# Shaping a nanobody against a Chloroflexota carrier domain

The surface this nanobody covers is built from helices and neighbouring loops, and it mixes polar, charged and hydrophobic side chains. It belongs to a carrier domain-containing protein from Chloroflexota, of which the sequence here may be a single domain.

Target: METITKNVQNLIAEALQVTIDEIPPNLAFGGIKQWDSMGHMGILLLLEERFGVPIDADVIATLTSIPAICTYLAEQEPVFSEKTGS

Starting nanobody: EVQLVESGGGLVRAGGSLRLSCAASLRTSTLDSYNFGWFRQDPGKEREFVAAINGLTGSTSYPDSVKGRFTISKDNARNAVYLQMNNLKPEDTAVYYCAVLRVARVGLSDVEYWGQGTQVTVSS

The predicted pose of the binder on its target:
């Protein structure tokens, strides 16, 4: 869990184009000016593109803080899959 | 702009071990915001998935052909991804590639960046 938190802090700093110093482990939507509606969608798009997190109304409304994102990720199975032959 | 350089390949007897290294050139990101994988390829064939690690969660995945013998890991201090290969068999002979992966929602991972490859040869 702590390892996931640090990793998510790094991802959010990348998505919002800020330094890690501005991303405390409990940061939430609106906690810095860059994490506004557009920044929120930027975070979610990066999670979807790289890690397969679906963007739907529930995710938009609930993954609004680093702890919430970390809890969500900890409950997911690995998304790496292999095709079997057809 | 991620660059991947594999090393550690070589000739080894069946039953032996090798550890492959993949040095990642990252300017503003850490290994933690990417997924990494290892693939291998025989001449004239498509690349075969060998191992993956999710940089955010630490979760790993392997096909049955290598499960229990190969282990993927990462080292943030060295910006390196590793493949530990134990109990090697002649059929493991291939060029091994490091890769950065995107994880598609409920689907296949796509490779975003490839390394140059390192040869592994397992003699009987």
């Amino acid at each position: 869990m702590e390892t996931i938190t640090k990793n998510v802090q790094n991802l959010i700093a990348e998505a919002l184009q800020v330094t890690i110093d501005e991303i405390p482990p409990n940061l939430a939507f609106g906690g810095i000016k860059q994490w506004d509606s557009m920044g929120h969608m930027g975070i979610l798009l990066l999670l979807e593109e790289r890690f397969g997190v679906p963007i739907d109304a529930d995710v938009i409304a609930t993954l609004t803080s680093i702890p919430a994102i970390c809890t969500y990720l900890a409950e997911q199975e690995p998304v790496f899959s292999e095709k079997t032959g057809s | 702009e991620v660059q991947l350089v594999e090393s550690g390949g070589g000739l080894v007897r069946a039953g032996g071990s090798l550890r492959l290294s993949c040095a990642a050139s990252l300017r503003t990101s850490t290994l933690d915001s990417y997924n990494f994988g290892w693939f291998r390829q025989d001449p004239g064939k498509e690349r075969e998935f060998v191992a993956a690690i999710n940089g955010l969660t630490g979760s790993t995945s392997y096909p049955d052909s290598v499960k229990g013998r190969f282990t993927i890991s990462k080292d943030n201090a060295r910006n390196a991804v590793y493949l530990q290969m134990n109990n090697l068999k002649p059929e493991d002979t291939a060029v091994y590639y490091c890769a950065v992966l995107r994880v598609a929602r409920v689907g296949l991972s796509d490779v975003e960046y490839w390394g140059q490859g390192t040869q592994v040869t397992v003699s009987s």

Every structure and binding outcome below is a computed prediction, with no experiment behind it. Residues are numbered sequentially along each chain, not by an antibody scheme. All substitutions are in the nanobody, whose binding loops are CDR1, CDR2 and CDR3. Each mutant is made from the best design so far, called the template.

## Mutant 1: Asp32→Asn and Arg102→His

The prediction for this pair is a probable loss in affinity. It removes a negative charge from CDR1 and a positive one from CDR3. Neither the starting design nor the mutant can be placed reliably on the target, so contacts cannot explain the loss.

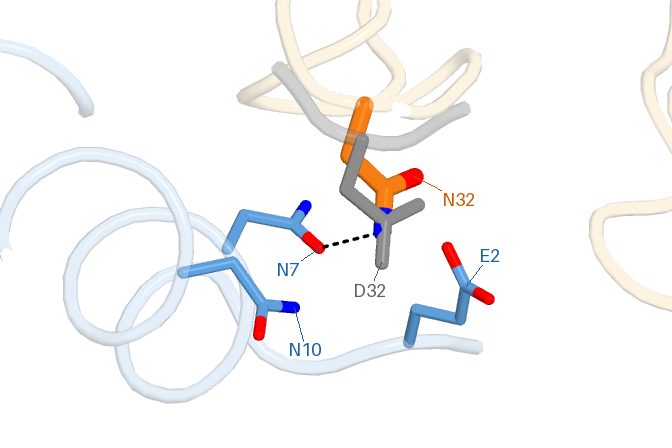
Asp32→Asn with target Glu2, Asn7 and Asn10, showing the old side chain in gray, the new one in orange and target residues in blue. These views use one predicted model apiece and draw its polar contacts as dashes; the text goes by what most predictions agree on, which may be fewer bonds.

## Mutant 2: Ser61→Leu

With Ser61→Leu, the binder is a weaker predicted hit than the template. A small CDR2 side chain that can form hydrogen bonds becomes larger and hydrophobic. Either the lost hydroxyl or the added bulk could matter, but both poses are uncertain.

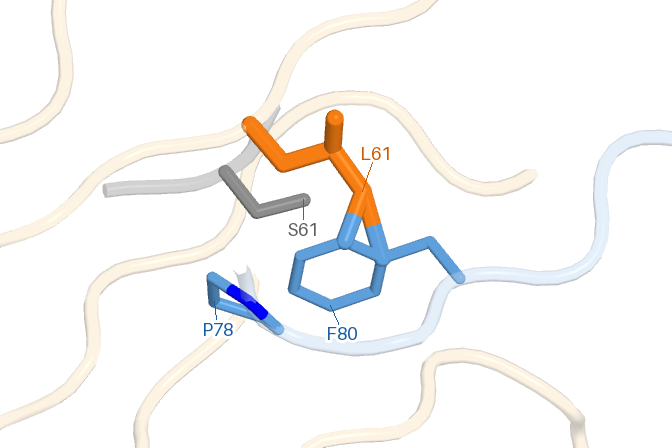
Ser61→Leu with target Pro78 and Phe80.

## Mutant 3: Val103→Leu and Arg105→Gly

Built from the same template, this variant is modelled as the weaker binder. CDR3 gains bulk at position 103 and trades a positive charge for flexibility at 105. With no dependable pose, we cannot trace either effect.

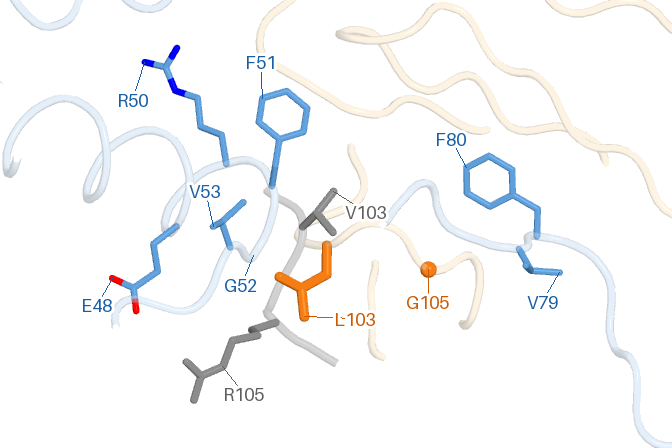
Val103→Leu and Arg105→Gly with target residues including Arg50, Phe51, Gly52 and Phe80.

## Mutant 4: Leu56→Phe and Ser109→Thr

Carrying these substitutions, the binder is expected to interact more weakly than the template. Both enlarge a side chain, adding an aromatic ring in CDR2 and a methyl group in CDR3. What they touch is unresolved.

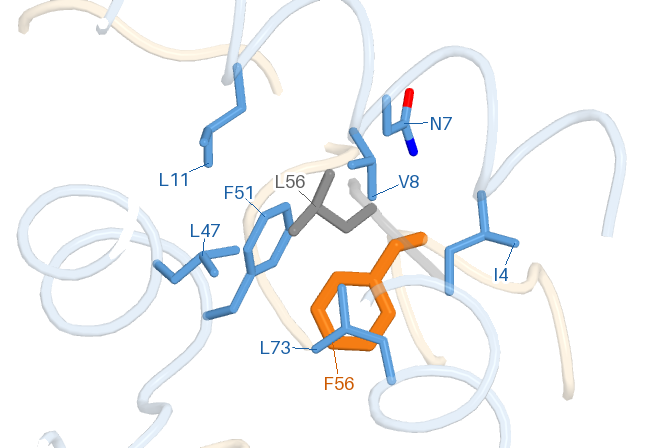
Leu56→Phe with target residues including Val8, Leu11, Phe51 and Leu73.

## Mutant 5: Val103→Leu and Gly107→Leu

The computed verdict on these two leucines is a likely drop in affinity. CDR3 becomes more hydrophobic and loses a flexible glycine, yet no clear binding position emerges. In general, extra hydrophobic surface helps only when it meets a matching surface.

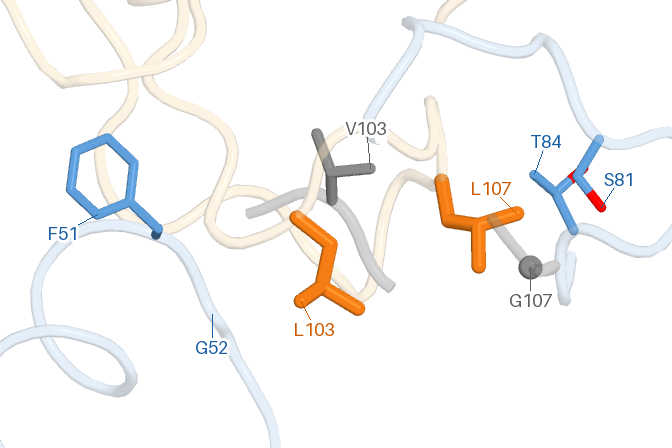
Val103→Leu and Gly107→Leu with target Phe51, Gly52, Ser81 and Thr84, the old binder overlaid on the new pose.

## Mutant 6: Asp32→His and Asn35→Phe

This pair gives a weaker predicted hit than the template. Two compact polar side chains in CDR1 become rings. Crowding is conceivable, but the placement is too doubtful to show it.

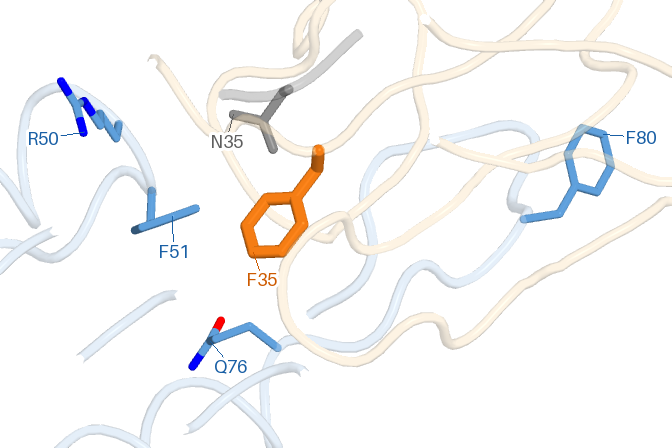
Asn35→Phe with target Arg50, Phe51, Gln76 and Phe80.

## Mutant 7: Ser109→Gly

The Ser109→Gly variant is computed to bind less well than the template. Glycine removes a hydroxyl and gives the CDR3 backbone more freedom. There are no trustworthy contacts to account for the result.

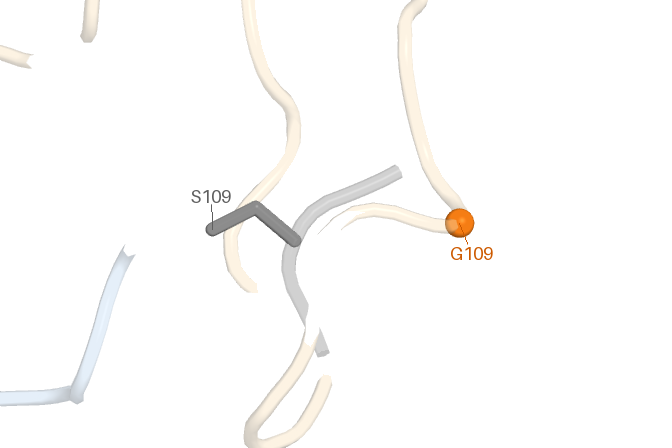
Ser109→Gly, the old binder overlaid on the new pose, with no target residue near enough to draw.

## Mutant 8: Asp32→Thr and Leu56→Val

With these substitutions, the modelled interaction is weaker than the template's. Both new side chains branch close to the backbone, one removing a CDR1 charge and the other shortening a CDR2 hydrophobe. The binding geometry remains undefined, and so does the cause.

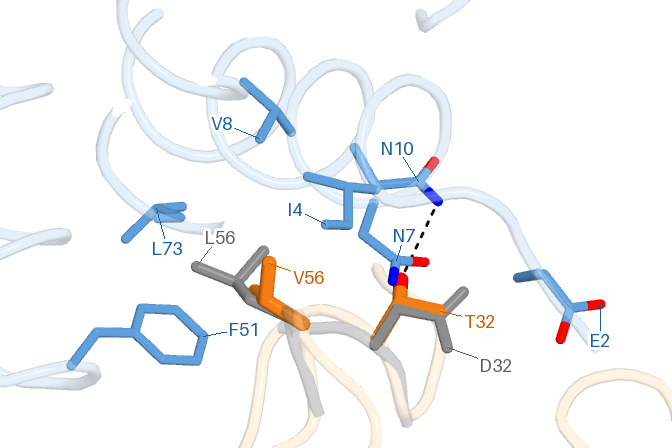
Asp32→Thr and Leu56→Val with target residues including Asn7, Val8, Asn10 and Phe51.

## Mutant 9: Ser33→Pro and Arg105→Ser

Here the prediction points to a probable loss in affinity. Proline constrains CDR1 and removes both a hydroxyl and a backbone hydrogen-bond donor, while CDR3 loses a charge. Neither design docks convincingly enough to say which matters.

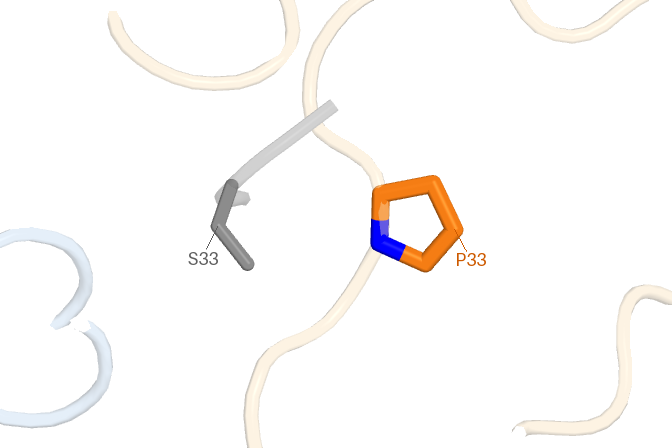
Ser33→Pro, the old binder overlaid on the new pose, with no target residue in drawing range.

## Mutant 10: Gly55→Thr and Leu56→Phe

The binder with this pair is a predicted hit comparable to the template. Two adjacent CDR2 residues grow, and the pose stays unsettled. Their effects may be small or may cancel. The starting design remains the template.

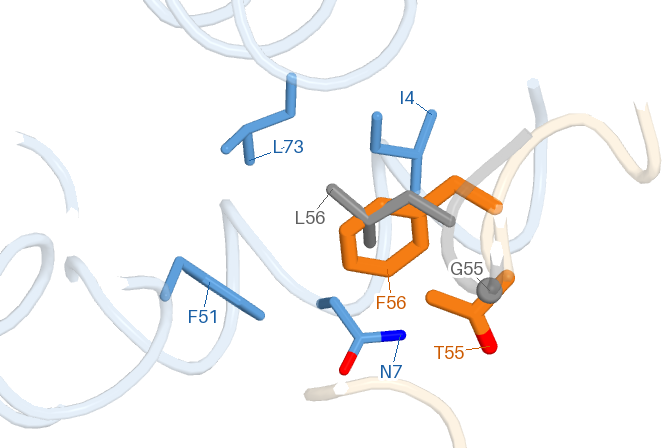
Gly55→Thr and Leu56→Phe with target Ile4, Asn7, Phe51 and Leu73, the old binder overlaid on the new pose.

## Mutant 11: Asp32→Ser and Val103→Pro

Built from the starting design, this variant is predicted to be by far the stronger binder, and it becomes the template. Where Asp32 and Val103 have no assignable partners, their replacements sit in a well-defined interface. In CDR1, Ser32 hydrogen-bonds to target Asn7 and Asn10 and rests against Asn7. In CDR3, Pro103 lies against target Arg50, Phe51 and Gly52.

A small, neutral hydroxyl plausibly suits the two target amides, while proline may stiffen CDR3 and offer a compact nonpolar surface where a target helix ends. The earlier Asn, His and Thr at position 32 and Leu at 103 all occur in mutants with weaker predicted binding, though always with a second change. Here too, the credit belongs to the pair.

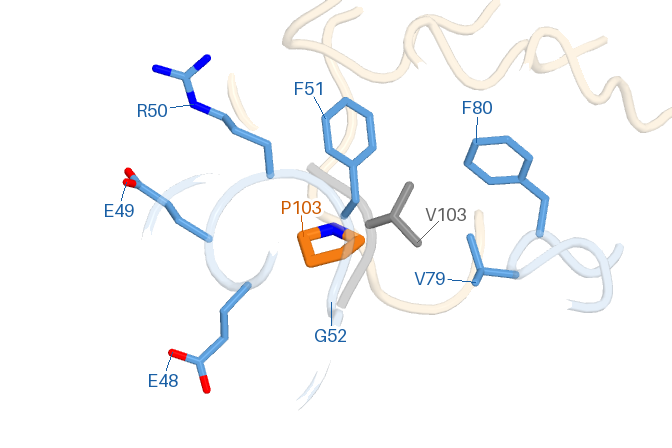
Val103→Pro with target residues including Arg50, Phe51 and Gly52.

## Mutant 12: Ser29→Arg and Leu56→Phe

Carrying this pair, the binder forms a far weaker predicted interaction than the template. In the template, Ser29 of CDR1 hydrogen-bonds to target Glu14. Leu56 of CDR2 nestles among target Asn7, Val8, Leu11, Phe51 and Leu73, with its backbone hydrogen-bonded to Asn7. The mutant no longer has a reliable pose.

A rigid ring may fit that largely hydrophobic patch poorly, or arginine may be too long to replace serine despite its attractive charge. Phe56 is never tested alone, and its comparable result in mutant 10 comes from a template with no defined interface to lose.

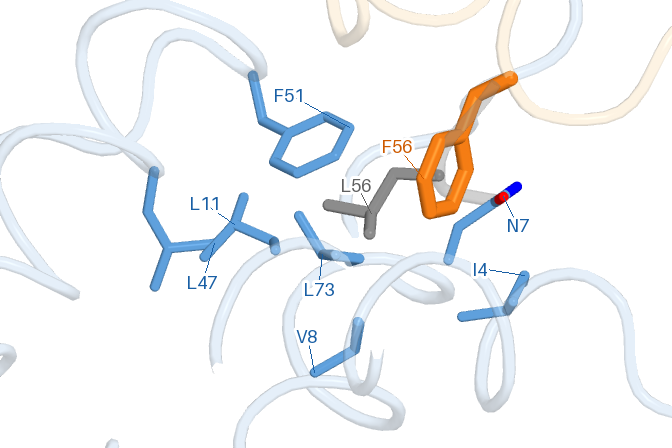
Leu56→Phe with target residues including Asn7, Val8, Leu11, Phe51 and Leu73.

## Mutant 13: Thr30→Val and Thr57→Val

The computed reading of these substitutions is a large loss in affinity. Each swaps a hydroxyl for a methyl group. In CDR1, Thr30 only grazes target Asn10 and Glu14, whereas Val30 settles against Asn10. In CDR2, Thr57 sits against target Ile4 and Leu73, whereas Val57 merely brushes those two and Pro78.

Elsewhere, binder Ser32 loses its hydrogen bonds to target Asn7 and Asn10, and framework Lys74 loses its bond to Asn7. This suggests that even substitutions that preserve shape can shift a nearby polar network.

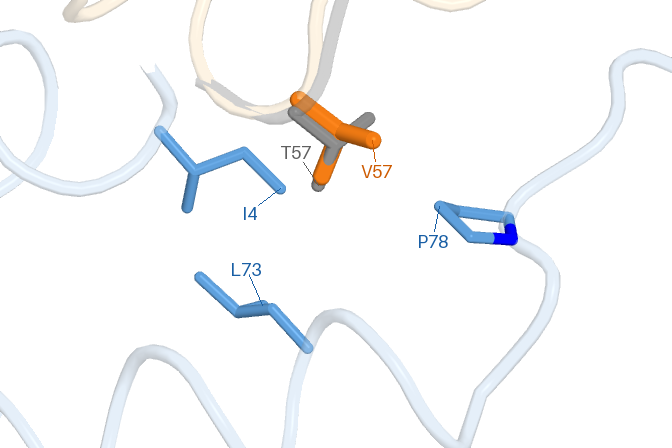
Thr57→Val with target Ile4, Leu73 and Pro78.

## Mutant 14: Thr28→Ala

With Thr28→Ala, the binder is a stronger predicted hit than the template and replaces it. This CDR1 position makes only glancing contact with target Glu14, before and after. Neighbouring Ser29 exchanges its hydrogen bond to Glu14 for a packing contact, and framework Phe49 loses its packing against target Glu82. These changes do not readily explain the gain, although the smaller side chain may let the loop settle more comfortably.

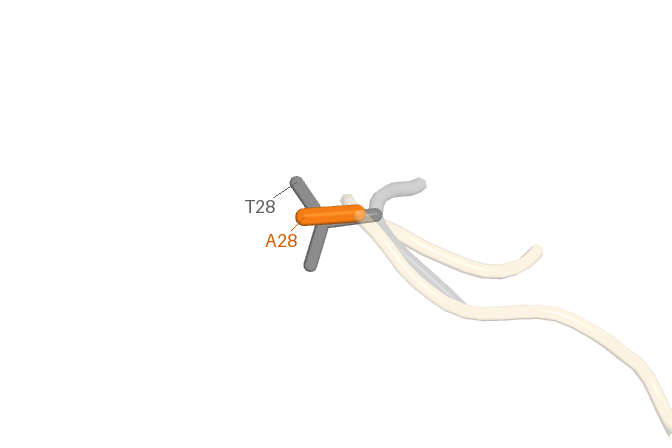
Thr28→Ala, with no target residue close enough to draw.

## Mutant 15: Asn35→Leu and Ala52→Leu

Made from the new template, this variant is modelled as much the weaker binder. Asn35 in CDR1 hydrogen-bonds to the backbone of target Arg50 and lies against Phe51 and Phe80, while Ala52 in CDR2 also meets target Phe80. With both leucines, the binder cannot be placed with confidence.

Leucine might seem a good partner for aromatic rings, but its side chain cannot make that hydrogen bond, and it needs more room than alanine. Either problem could be responsible.

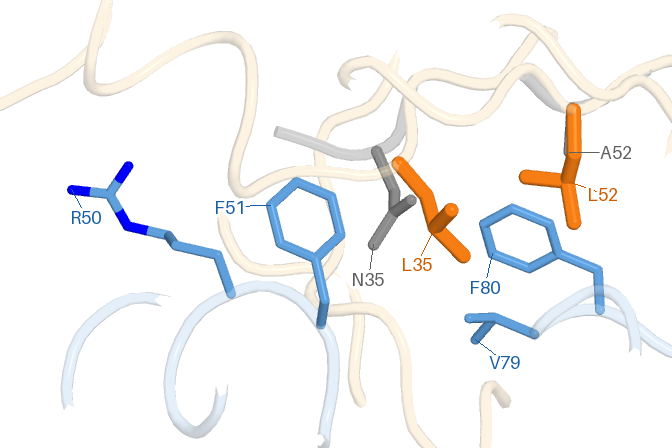
Asn35→Leu and Ala52→Leu with target Arg50, Phe51, Val79 and Phe80, the variant overlaid on the earlier design's pose.

## Mutant 16: Ile53→Leu and Ser109→Gly

Carrying these substitutions, the binder is expected to interact more strongly than the template, and both are kept. Position 53 in CDR2 only skims target Phe80 with either side chain, and position 109 in CDR3 has no lasting target contact in either design. Framework Asn76 loses a hydrogen bond to target Asn7.

The contacts leave the gain unexplained, though loop shape could be involved. Because Ser109→Gly alone lowers predicted binding in mutant 7, either Leu53 supplies the benefit or glycine's effect depends on the surrounding sequence.

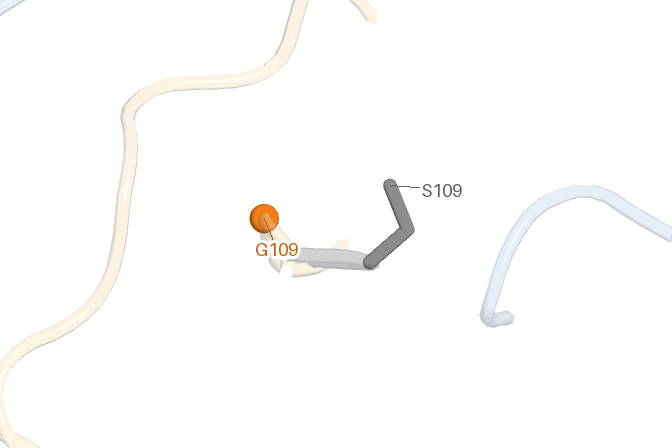
Ser109→Gly, with no target residue near enough to show.

## Mutant 17: Ala28→Gly and Ser29→Leu

The prediction for this CDR1 pair is a steep fall in affinity, so the template stands. Locally, little changes: Gly28 grazes target Glu14 as alanine does, and Leu29 leans on it as serine does. Binder Thr30 gains a backbone hydrogen bond to Glu14, and binder Glu112 gains a salt bridge to target Arg50, but binder Tyr34 loses its hydrogen bond to Arg50. That loss, or a more flexible CDR1, may outweigh the new contacts.

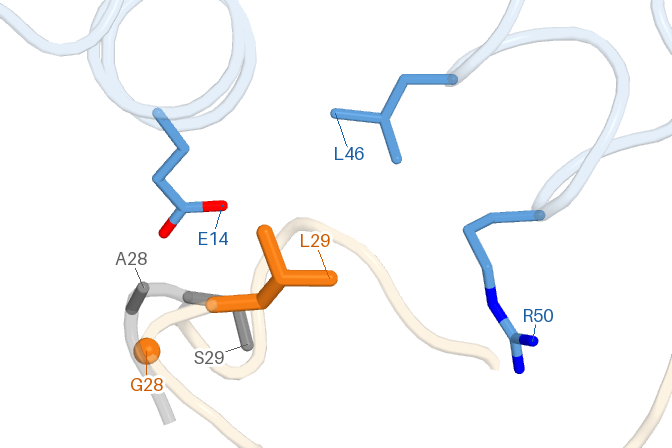
Ala28→Gly and Ser29→Leu with target Glu14, Leu46 and Arg50.

## The resulting design

The best design is mutant 16, which carries Thr28→Ala, Asp32→Ser, Ile53→Leu, Val103→Pro and Ser109→Gly. It has a confidently modelled interface and is predicted to bind far better than the starting nanobody.

Final nanobody: EVQLVESGGGLVRAGGSLRLSCAASLRASTLSSYNFGWFRQDPGKEREFVAALNGLTGSTSYPDSVKGRFTISKDNARNAVYLQMNNLKPEDTAVYYCAVLRPARVGLGDVEYWGQGTQVTVSS

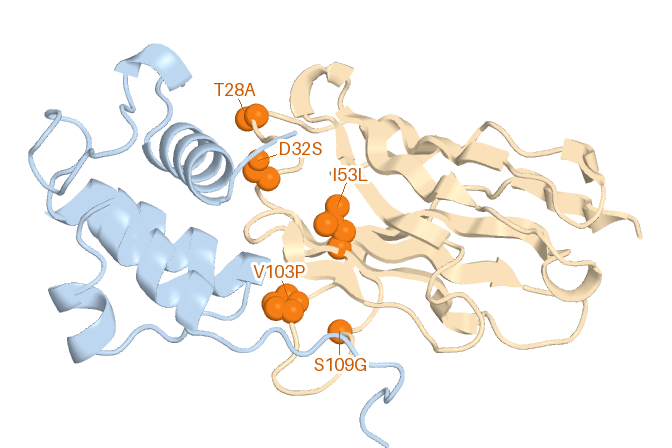
The whole final complex, with the target in pale blue, the binder in pale orange and side chains that differ from the start as orange spheres.

## What this target wants from a binder

Along the target's Asn7, Asn10 and Glu14, the predictions favor small hydrogen-bonding side chains. Binder Ser32 engages both asparagines, and Ser33 engages Glu14. Target Asn7 also bonds to binder Lys74 and the backbones of Gly55 and Leu56, while framework Lys74 and Asn76 hold target Glu2.

On the hydrophobic surface, they favor compact partners. Binder Leu56 meets target Val8, Leu11, Phe51 and Leu73, and binder Pro103 covers target Arg50 through Gly52. Binder Tyr34 and Asn35 add hydrogen bonds to Arg50. Target Phe80 is surrounded by binder Asn35, Ala52, Asn54, Ser61 and Leu108, with Ser61 also bonding to its backbone.

The predictions favor keeping Ser32 and Pro103 together, with Ala28 and the Leu53 and Gly109 pair outside the main contacts. They disfavor paired changes that add bulk at binder positions 29 and 56 or at 35 and 52, strip the hydroxyls from 30 and 57, or put glycine and leucine at 28 and 29. On this surface, close fit and preserved hydrogen bonds appear to matter more than added hydrophobic bulk.